Biochemist: What is the target?

Structural biologist: A DUF2200 domain-containing protein from Candidatus Cryptobacteroides sp. The site spans its N-terminal stretch, neighboring helices and a cysteine-bearing loop.

Biochemist: The target sequence is: MAVNIFEMAFAKVYPCLIAKAERKGRTRDEVLLVTSWMTGYSPEQLEEMLLSDATYGQFLSGAPAMNPARLDVRGKVCGVQVETIEDPMMRDLRTLDKLVDELAKGWTIEKITGKRI

The starting binder, a nanobody numbered sequentially along its chain, is: QVQLVESGGGSVQAGGSLRLSCAASGNIDDFIAMGWFRQGPGKEREGVASILIATRSTYYTDSVKGRFTISQDNAKNTIYLQMNSLKPEDTAMYFCAGSESLLGYLLDPKYYEYWGRGTQVTVSS

Backbone model:
């Protein structure tokens, strides 16, 4: 059977995104910041969730205030254009991955969270 | 640009063991996930095992749980597949794969961008 990332522990998956950014000289705090921008979780809430049994699916579905501007994020992740994904949960998974990818590529926080046409 | 090279395939009697290696030409820490896939005669490529590189969390298809173990050695930029208690139905071309992106499904080949050329495993009864 397929191993579904949404059923996996947030505490096992989210550190992979943090590591992706840190390997390119970015910081844990920057990853938390773009996540907060996208989801409405505070950095403190994200740190608490890392200590919990929450799944990655619960993390995404439980976001207190998903930012509508996240829907302007475009570009490829894993060979698929993020903006073409129909399933909202999968799109959000890929969107956060794209934001972290942009951090890893040296984008400023302002560019990542700024206006996108 | 990263190349993945599998080795360790061969022929073995049922009940035997083999260890596959997949050496990356670059740093495996650049991958979020790596995995092993296989394609048997007349079958589609299927996921066998995967690992999240940063946390070393491992995942297996049901048919290999308890028999196969995926592992990593970051110093050698290599992942391994230890295959124990081999069965004739494990006969396949085994491929190493990697993804720099967070995947929706860790054992689905469409989510992996980087692929090796494969190494043959043949298990005789």

Structural biologist: Every structure and binding outcome here is computed, not measured.

Biochemist: Suppose Asp30Thr/Leu52Phe is introduced. What happens to predicted binding?

Structural biologist: It weakens, so the start remains the working design. In CDR1, Asp30 forms a salt bridge with target Arg23, which uncharged threonine can only lean against. In CDR2, Phe52 keeps leucine's contacts with target Met8 and Cys16 and adds Val13. The lost charge pair may outweigh that gain, but neither mutation is tested alone.

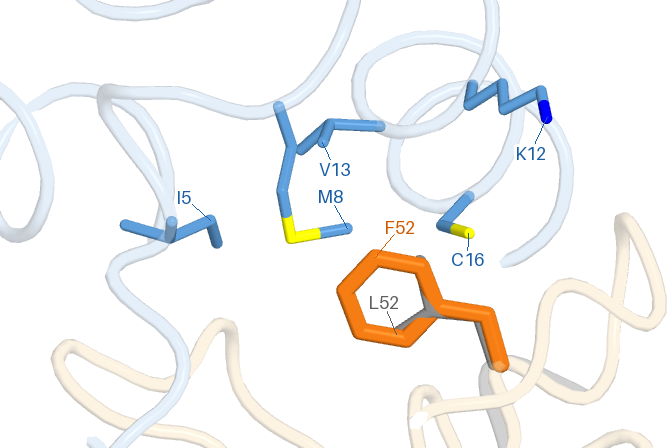
Leu52Phe near target Met8, Val13 and Cys16, with the old side chain gray, the new one orange and target residues blue. Throughout, dashed lines are the polar contacts of just the one model drawn; the discussion ignores those that don't recur across predictions.

Biochemist: Evaluate Ser101Lys/Leu102Trp: better, worse or equivalent?

Structural biologist: Predicted to be far worse, and dropped. In CDR3, Ser101 hydrogen-bonds to the backbone of target Cys78, while Leu102 nestles among target Ile5, Val13, Leu17, Tyr56 and Leu93. The variant has no reliable placement, so I can only infer that tryptophan is too bulky, or lysine unwelcome near the target's basic residues.

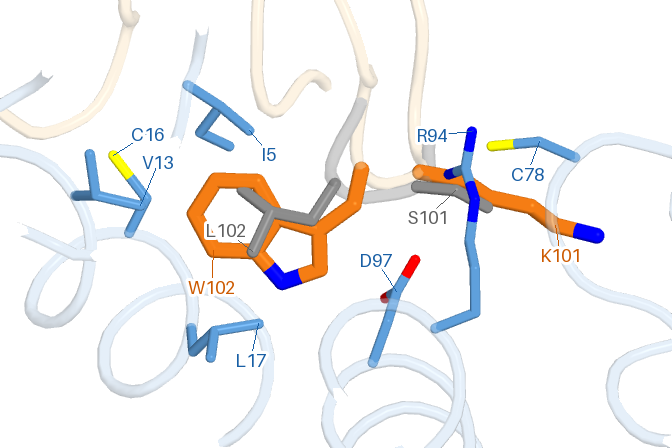
Ser101Lys/Leu102Trp with target Ile5, Val13, Leu17 and Cys78.

Biochemist: Does the Tyr105Gly variant lose predicted affinity?

Structural biologist: No, it's about preserved, and the working design stays. Tyr105 in CDR3 rests against target Ala2 and Asn4, whereas glycine just grazes Val3. Binder Ser101 loses its hydrogen bond, while binder Ile32 gains contact with target Cys16. The tyrosine seems dispensable in this setting.

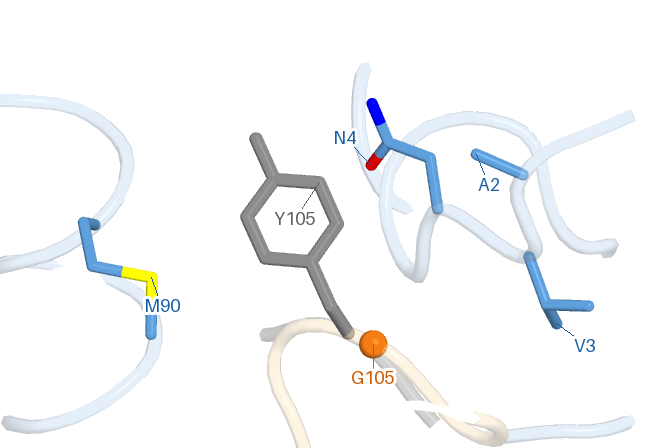
Tyr105Gly beside target Ala2, Val3 and Asn4.

Biochemist: Before I order Asp30Tyr/Leu102Asp, is it expected to hurt binding?

Structural biologist: Yes, badly, so it isn't kept. No dependable complex emerges. Tyrosine cannot preserve the salt bridge to target Arg23, and aspartate brings charge to leucine's hydrophobic pocket, near target Asp97. Either could be responsible.

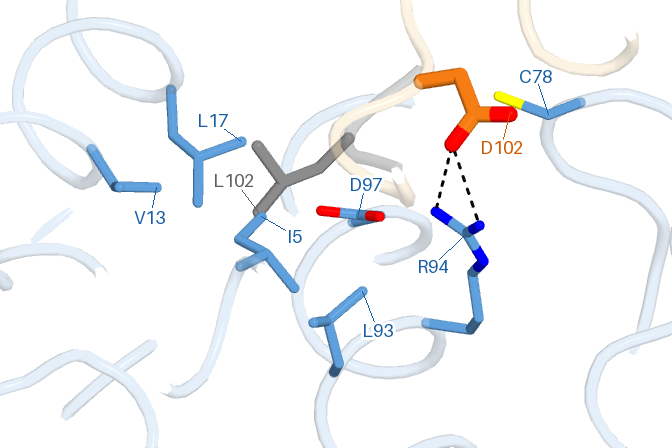
Leu102Asp with target Ile5, Val13, Leu17 and Asp97.

Biochemist: Assume Ala54Ser/Ser57Asn is introduced. Is binding predicted to drop?

Structural biologist: Yes, and the pair is discarded. In CDR2, Ala54 sits against target Cys16, which the more polar serine only brushes. Position 57 skims target Lys12 either way. Binder Thr55 also loses its hydrogen bond to the Lys12 backbone and its contacts with Lys12 and Pro15, suggesting the loop sits less snugly.

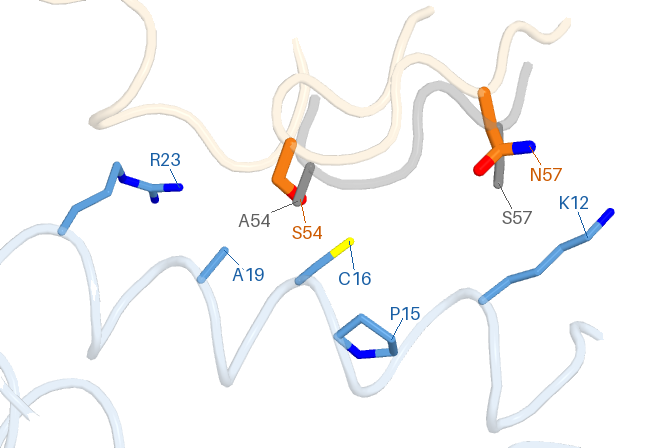
Ala54Ser/Ser57Asn near target Lys12, Pro15 and Cys16.

Biochemist: Describe the change in predicted affinity from Ser101Gly/Tyr111Ser.

Structural biologist: It holds roughly steady, and the working design is unchanged. Glycine gives up serine's hydrogen bond to target Cys78, and Ser111 in CDR3 abandons tyrosine's contact with target Arg94. Apparently neither interaction contributes much.

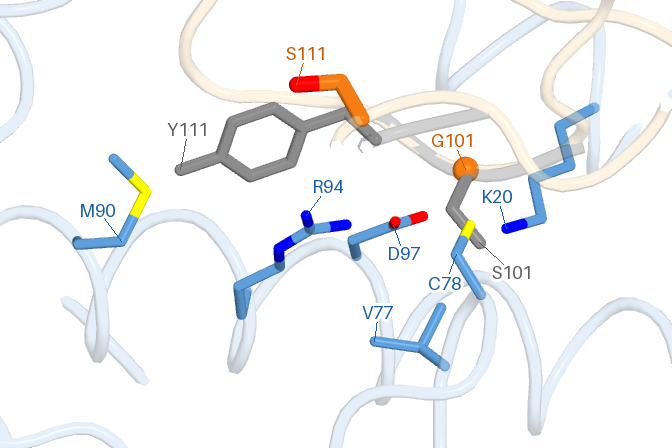
Ser101Gly/Tyr111Ser near target Cys78 and Arg94.

Biochemist: Suppose we make Asp29Glu/Ser101Tyr. What happens?

Structural biologist: Predicted binding improves, making this the working design. Asp29 in CDR1 merely touches target Arg23, while the longer glutamate adds a salt bridge and a backbone hydrogen bond to it. Tyr101 trades serine's hydrogen bond for broad contact with target Val77, Cys78 and Asp97, although binder Leu102 leaves target Leu93. Both mutations plausibly help.

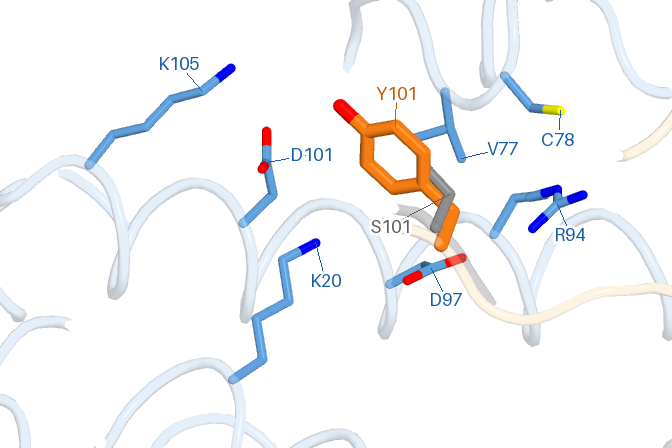
Ser101Tyr with target Val77, Cys78 and Asp97.

Biochemist: Evaluate Glu29Asp/Tyr101Asn: better, worse or equivalent?

Structural biologist: A worse binder by prediction, so Glu29 and Tyr101 stay. Aspartate keeps the backbone hydrogen bond to target Arg23 but loses the salt bridge. Asn101 hydrogen-bonds to target Lys20 and still touches Val77, but lets go of Cys78 and Asp97. Shorter side chains seem to cost reach, though I can't divide the blame.

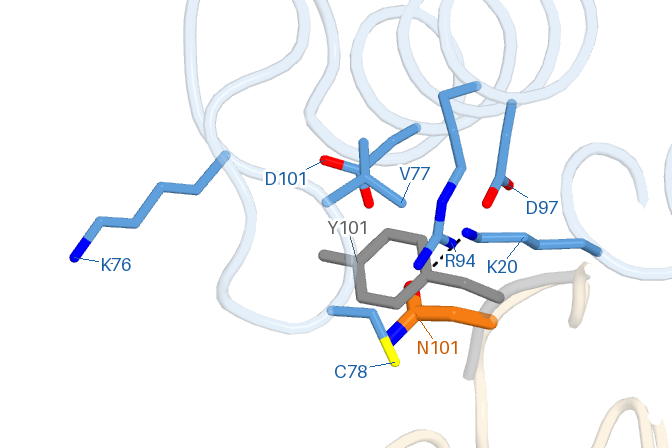
Tyr101Asn near target Lys20, Val77, Cys78 and Asp97.

Biochemist: Does Leu103Gly/Tyr105Phe lose predicted affinity?

Structural biologist: No, it gains, and becomes the working design. Leu103 in CDR3 hardly meets the target, whereas Gly103 makes backbone hydrogen bonds to target Arg94 and Asp97. Its neighbor Leu102 gives up a bond to Arg94 and side-chain contact with Asp97. Tyr105 by now touches only target Asn4, but phenylalanine also reaches Ala2 and Met90. Glycine may let the backbone settle closer, and a ring without a hydroxyl may suit methionine.

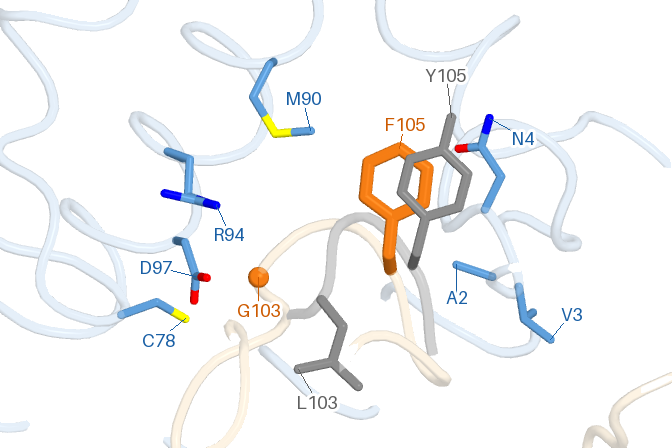
Leu103Gly/Tyr105Phe with target Ala2, Asn4, Met90, Arg94 and Asp97.

Biochemist: Before I order Tyr101Ile, is it expected to hurt?

Structural biologist: Yes, predicted binding suffers, so tyrosine stays. Isoleucine keeps target Val77 and Cys78 and picks up Arg94, but loses Asp97 and Asp101. The binder's Gly103 bond to Asp97 also goes. A long ring with a polar tip seems to fit this partly acidic surface better than a branched hydrocarbon.

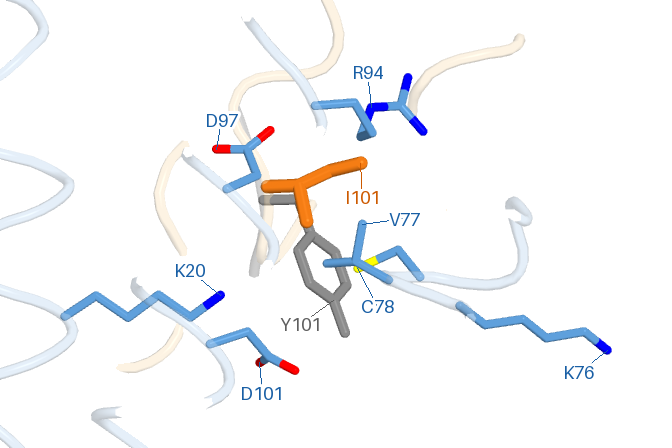
Tyr101Ile with target Val77, Cys78, Arg94, Asp97 and Asp101.

Biochemist: Assume Ala54Phe/Leu106Ile is introduced. Is binding predicted to drop?

Structural biologist: Yes, so neither is carried forward. Phe54 extends alanine's contact with target Cys16 to Pro15 and Ala19. In CDR3, Ile106 keeps the backbone pairing with target Val3 but loses leucine's contact with Ile5, and binder Gly103 releases target Arg94. Branching near the backbone might disturb the loop, or the ring might crowd the helix.

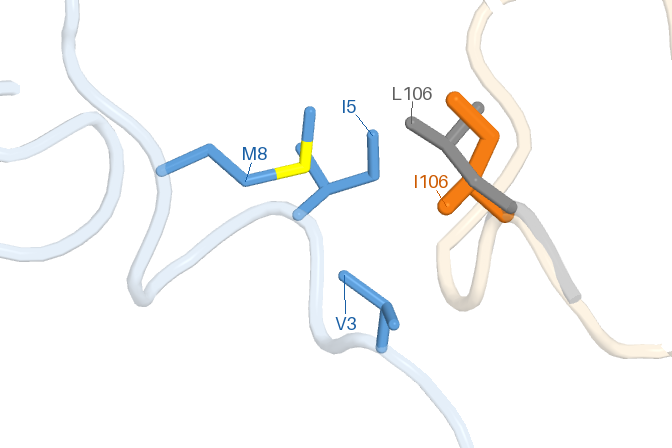
Leu106Ile beside target Val3, Ile5 and Met8.

Biochemist: Describe the change in predicted affinity from Tyr111Asn.

Structural biologist: It rises, and this is now the working design. Tyr111 lies against target Cys78 and Arg94, which asparagine scarcely touches. Meanwhile, binder Tyr101 gains a hydrogen bond to target Asp101, and binder Leu102 gains contact with target Ile5. The benefit looks indirect, perhaps because removing the ring lets CDR3 seat better.

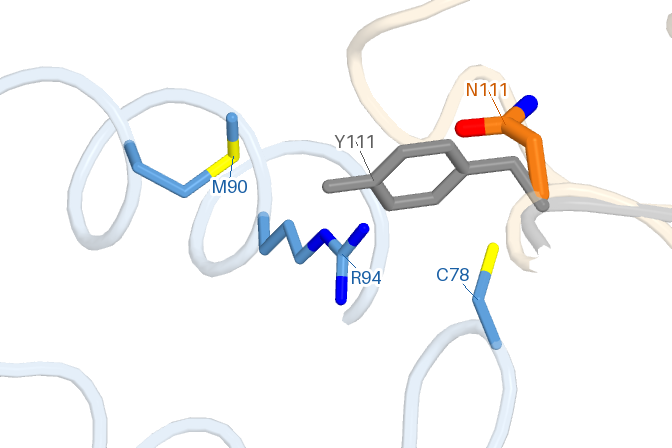
Tyr111Asn near target Cys78 and Arg94.

Biochemist: Suppose Ser99Ile/Phe105Asn goes in. What happens?

Structural biologist: Predicted binding weakens sharply, so we discard it. Ile99 in CDR3 meets target Cys78 more fully than serine does. But Asn105 surrenders the ring's contacts with target Ala2, Asn4 and Met90, and binder Gly103 loses its bonds to target Arg94 and Asp97. Glycine is tolerated at 105 in the starting design, so if the ring matters here, that probably depends on the altered loop.

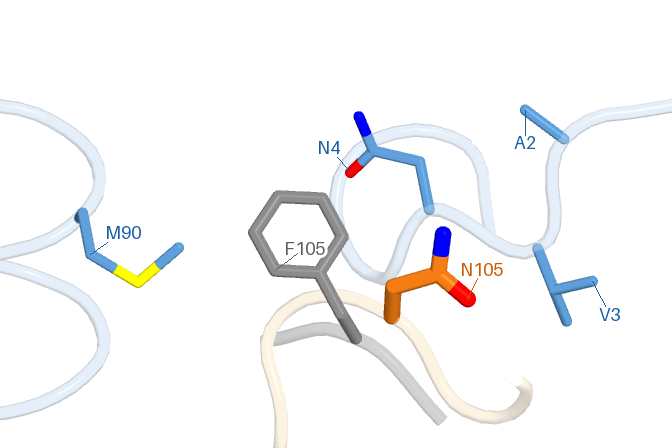
Phe105Asn with target Ala2, Val3, Asn4 and Met90.

Biochemist: Evaluate Phe105Ser/Glu113Asp: better, worse or equivalent?

Structural biologist: Far worse in the prediction, and not kept. Ser105 hydrogen-bonds to the backbone of target Val3 but loses the ring's contacts. Asp113 in CDR3 makes firmer contact with target Cys78 than glutamate does. The binder's Tyr101 and Gly103 lose bonds to target Asp101 and Arg94, respectively. Losing phenylalanine is the common thread with the previous round, though both have a second mutation.

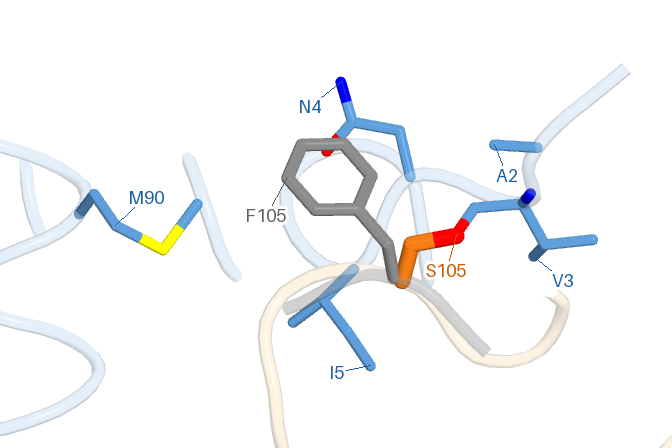
Phe105Ser with target Ala2, Val3, Asn4 and Met90.

Biochemist: Does Ile32Ser lose predicted affinity?

Structural biologist: Yes, a great deal, so isoleucine stays. In CDR1, Ile32 presses against target Cys16 and Lys20, while serine only skims Cys16. The binder's Tyr101 and Gly103 also lose bonds to target Asp101 and Asp97. I infer that its hydrophobic bulk both covers the helix and supports CDR3.

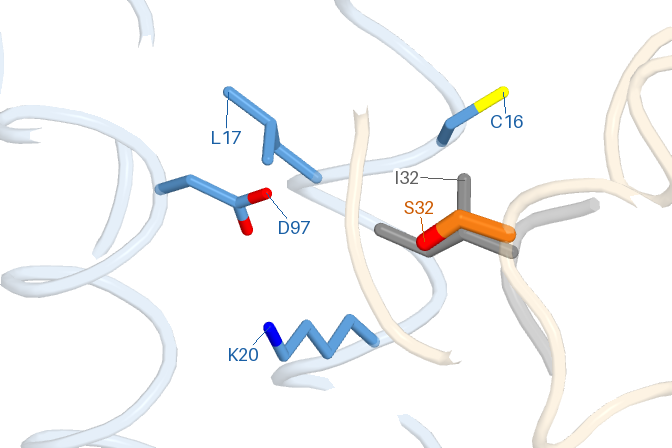
Ile32Ser beside target Cys16 and Lys20.

Biochemist: Before I order Ile32Tyr/Leu102Phe, is it expected to hurt?

Structural biologist: Yes, severely, and the working design stands. Both rings keep the earlier contacts, with Tyr32 adding target Leu17 and Phe102 adding Cys16. Yet binder Glu29 loses its backbone bond to target Arg23, and binder Gly103 its bonds to Arg94 and Asp97, which the Phe102 backbone engages. The extra bulk may push the loops out of position.

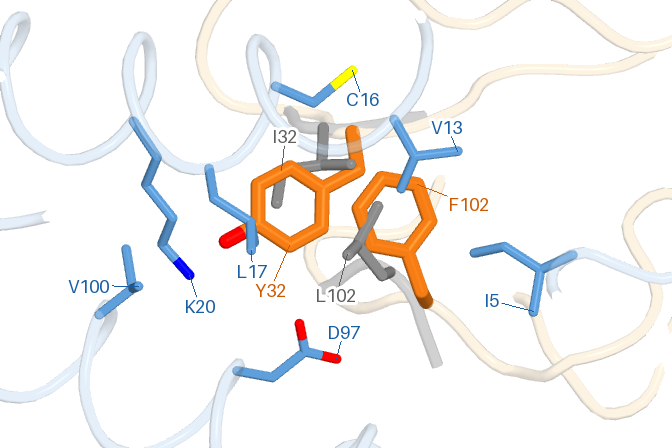
Ile32Tyr/Leu102Phe with target Ile5, Val13, Cys16, Leu17 and Lys20.

Biochemist: Assume Gly104Leu is introduced. Is binding predicted to drop?

Structural biologist: Yes, steeply, so glycine stays. Leucine preserves this CDR3 position's backbone pairing with target Ile5 and adds contacts with Phe6, Met90 and Leu93. However, the binder's Glu29, Tyr101 and Gly103 lose hydrogen bonds to target Arg23, Asp101 and Arg94, respectively. A side chain here probably wedges the loop out of place.

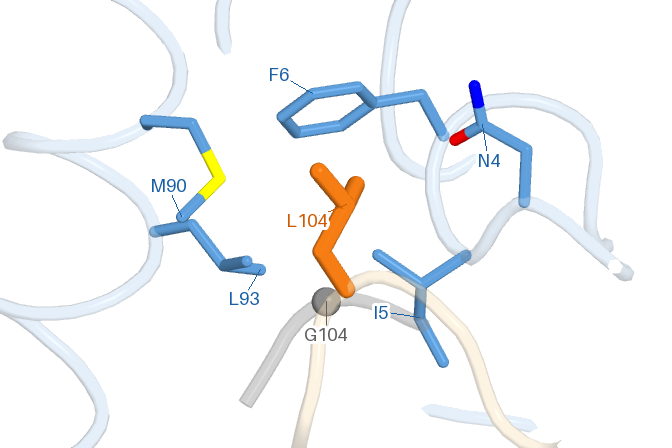
Gly104Leu with target Ile5, Phe6, Met90 and Leu93.

Biochemist: Which design comes out best overall?

Structural biologist: The one carrying Asp29Glu/Ser101Tyr/Leu103Gly/Tyr105Phe/Tyr111Asn. It is predicted to bind far better than the start, with a confidently modelled interface.

Its sequence is: QVQLVESGGGSVQAGGSLRLSCAASGNIEDFIAMGWFRQGPGKEREGVASILIATRSTYYTDSVKGRFTISQDNAKNTIYLQMNSLKPEDTAMYFCAGSEYLGGFLLDPKNYEYWGRGTQVTVSS

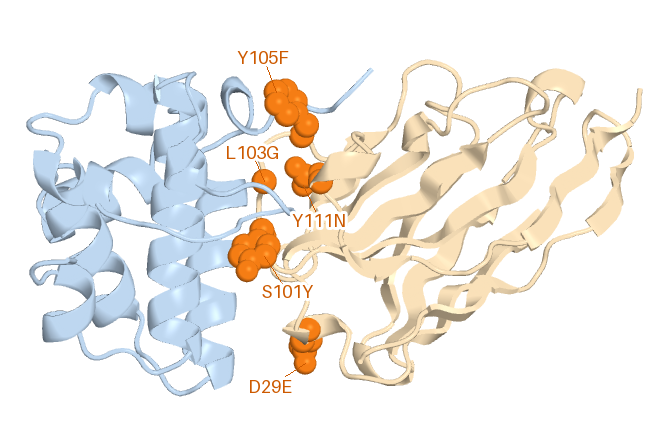
The whole final complex, with the target pale blue, the binder pale orange and side chains that differ from the start as orange spheres.

Biochemist: So what does this target want from a binder?

Structural biologist: The predictions favor a closely seated CDR3. Leu102 occupies the pocket at target Ile5, Val13 and Leu17. Gly103 offers its backbone to target Arg94 and Asp97, while Gly104 and Leu106 pair with the backbones of target Ile5 and Val3. Tyr101 spans from target Val77 and Cys78 to Asp101, Phe105 covers target Ala2, Asn4 and Met90, and position 111 does better with asparagine than tyrosine.

Elsewhere, they favor acidic residues at binder positions 29 and 30 facing target Arg23, hydrophobic Ile32, Leu52 and Ala54 against target Cys16, and Thr55 bonded to the backbone of target Lys12.

The clearest things to avoid are serine at binder position 32, isoleucine at 101 and bulk at 104. Paired mutations also argue against rings or charge at 102 and small polar residues at 105. Added contact tends not to pay in these predictions when it costs the surrounding hydrogen bonds.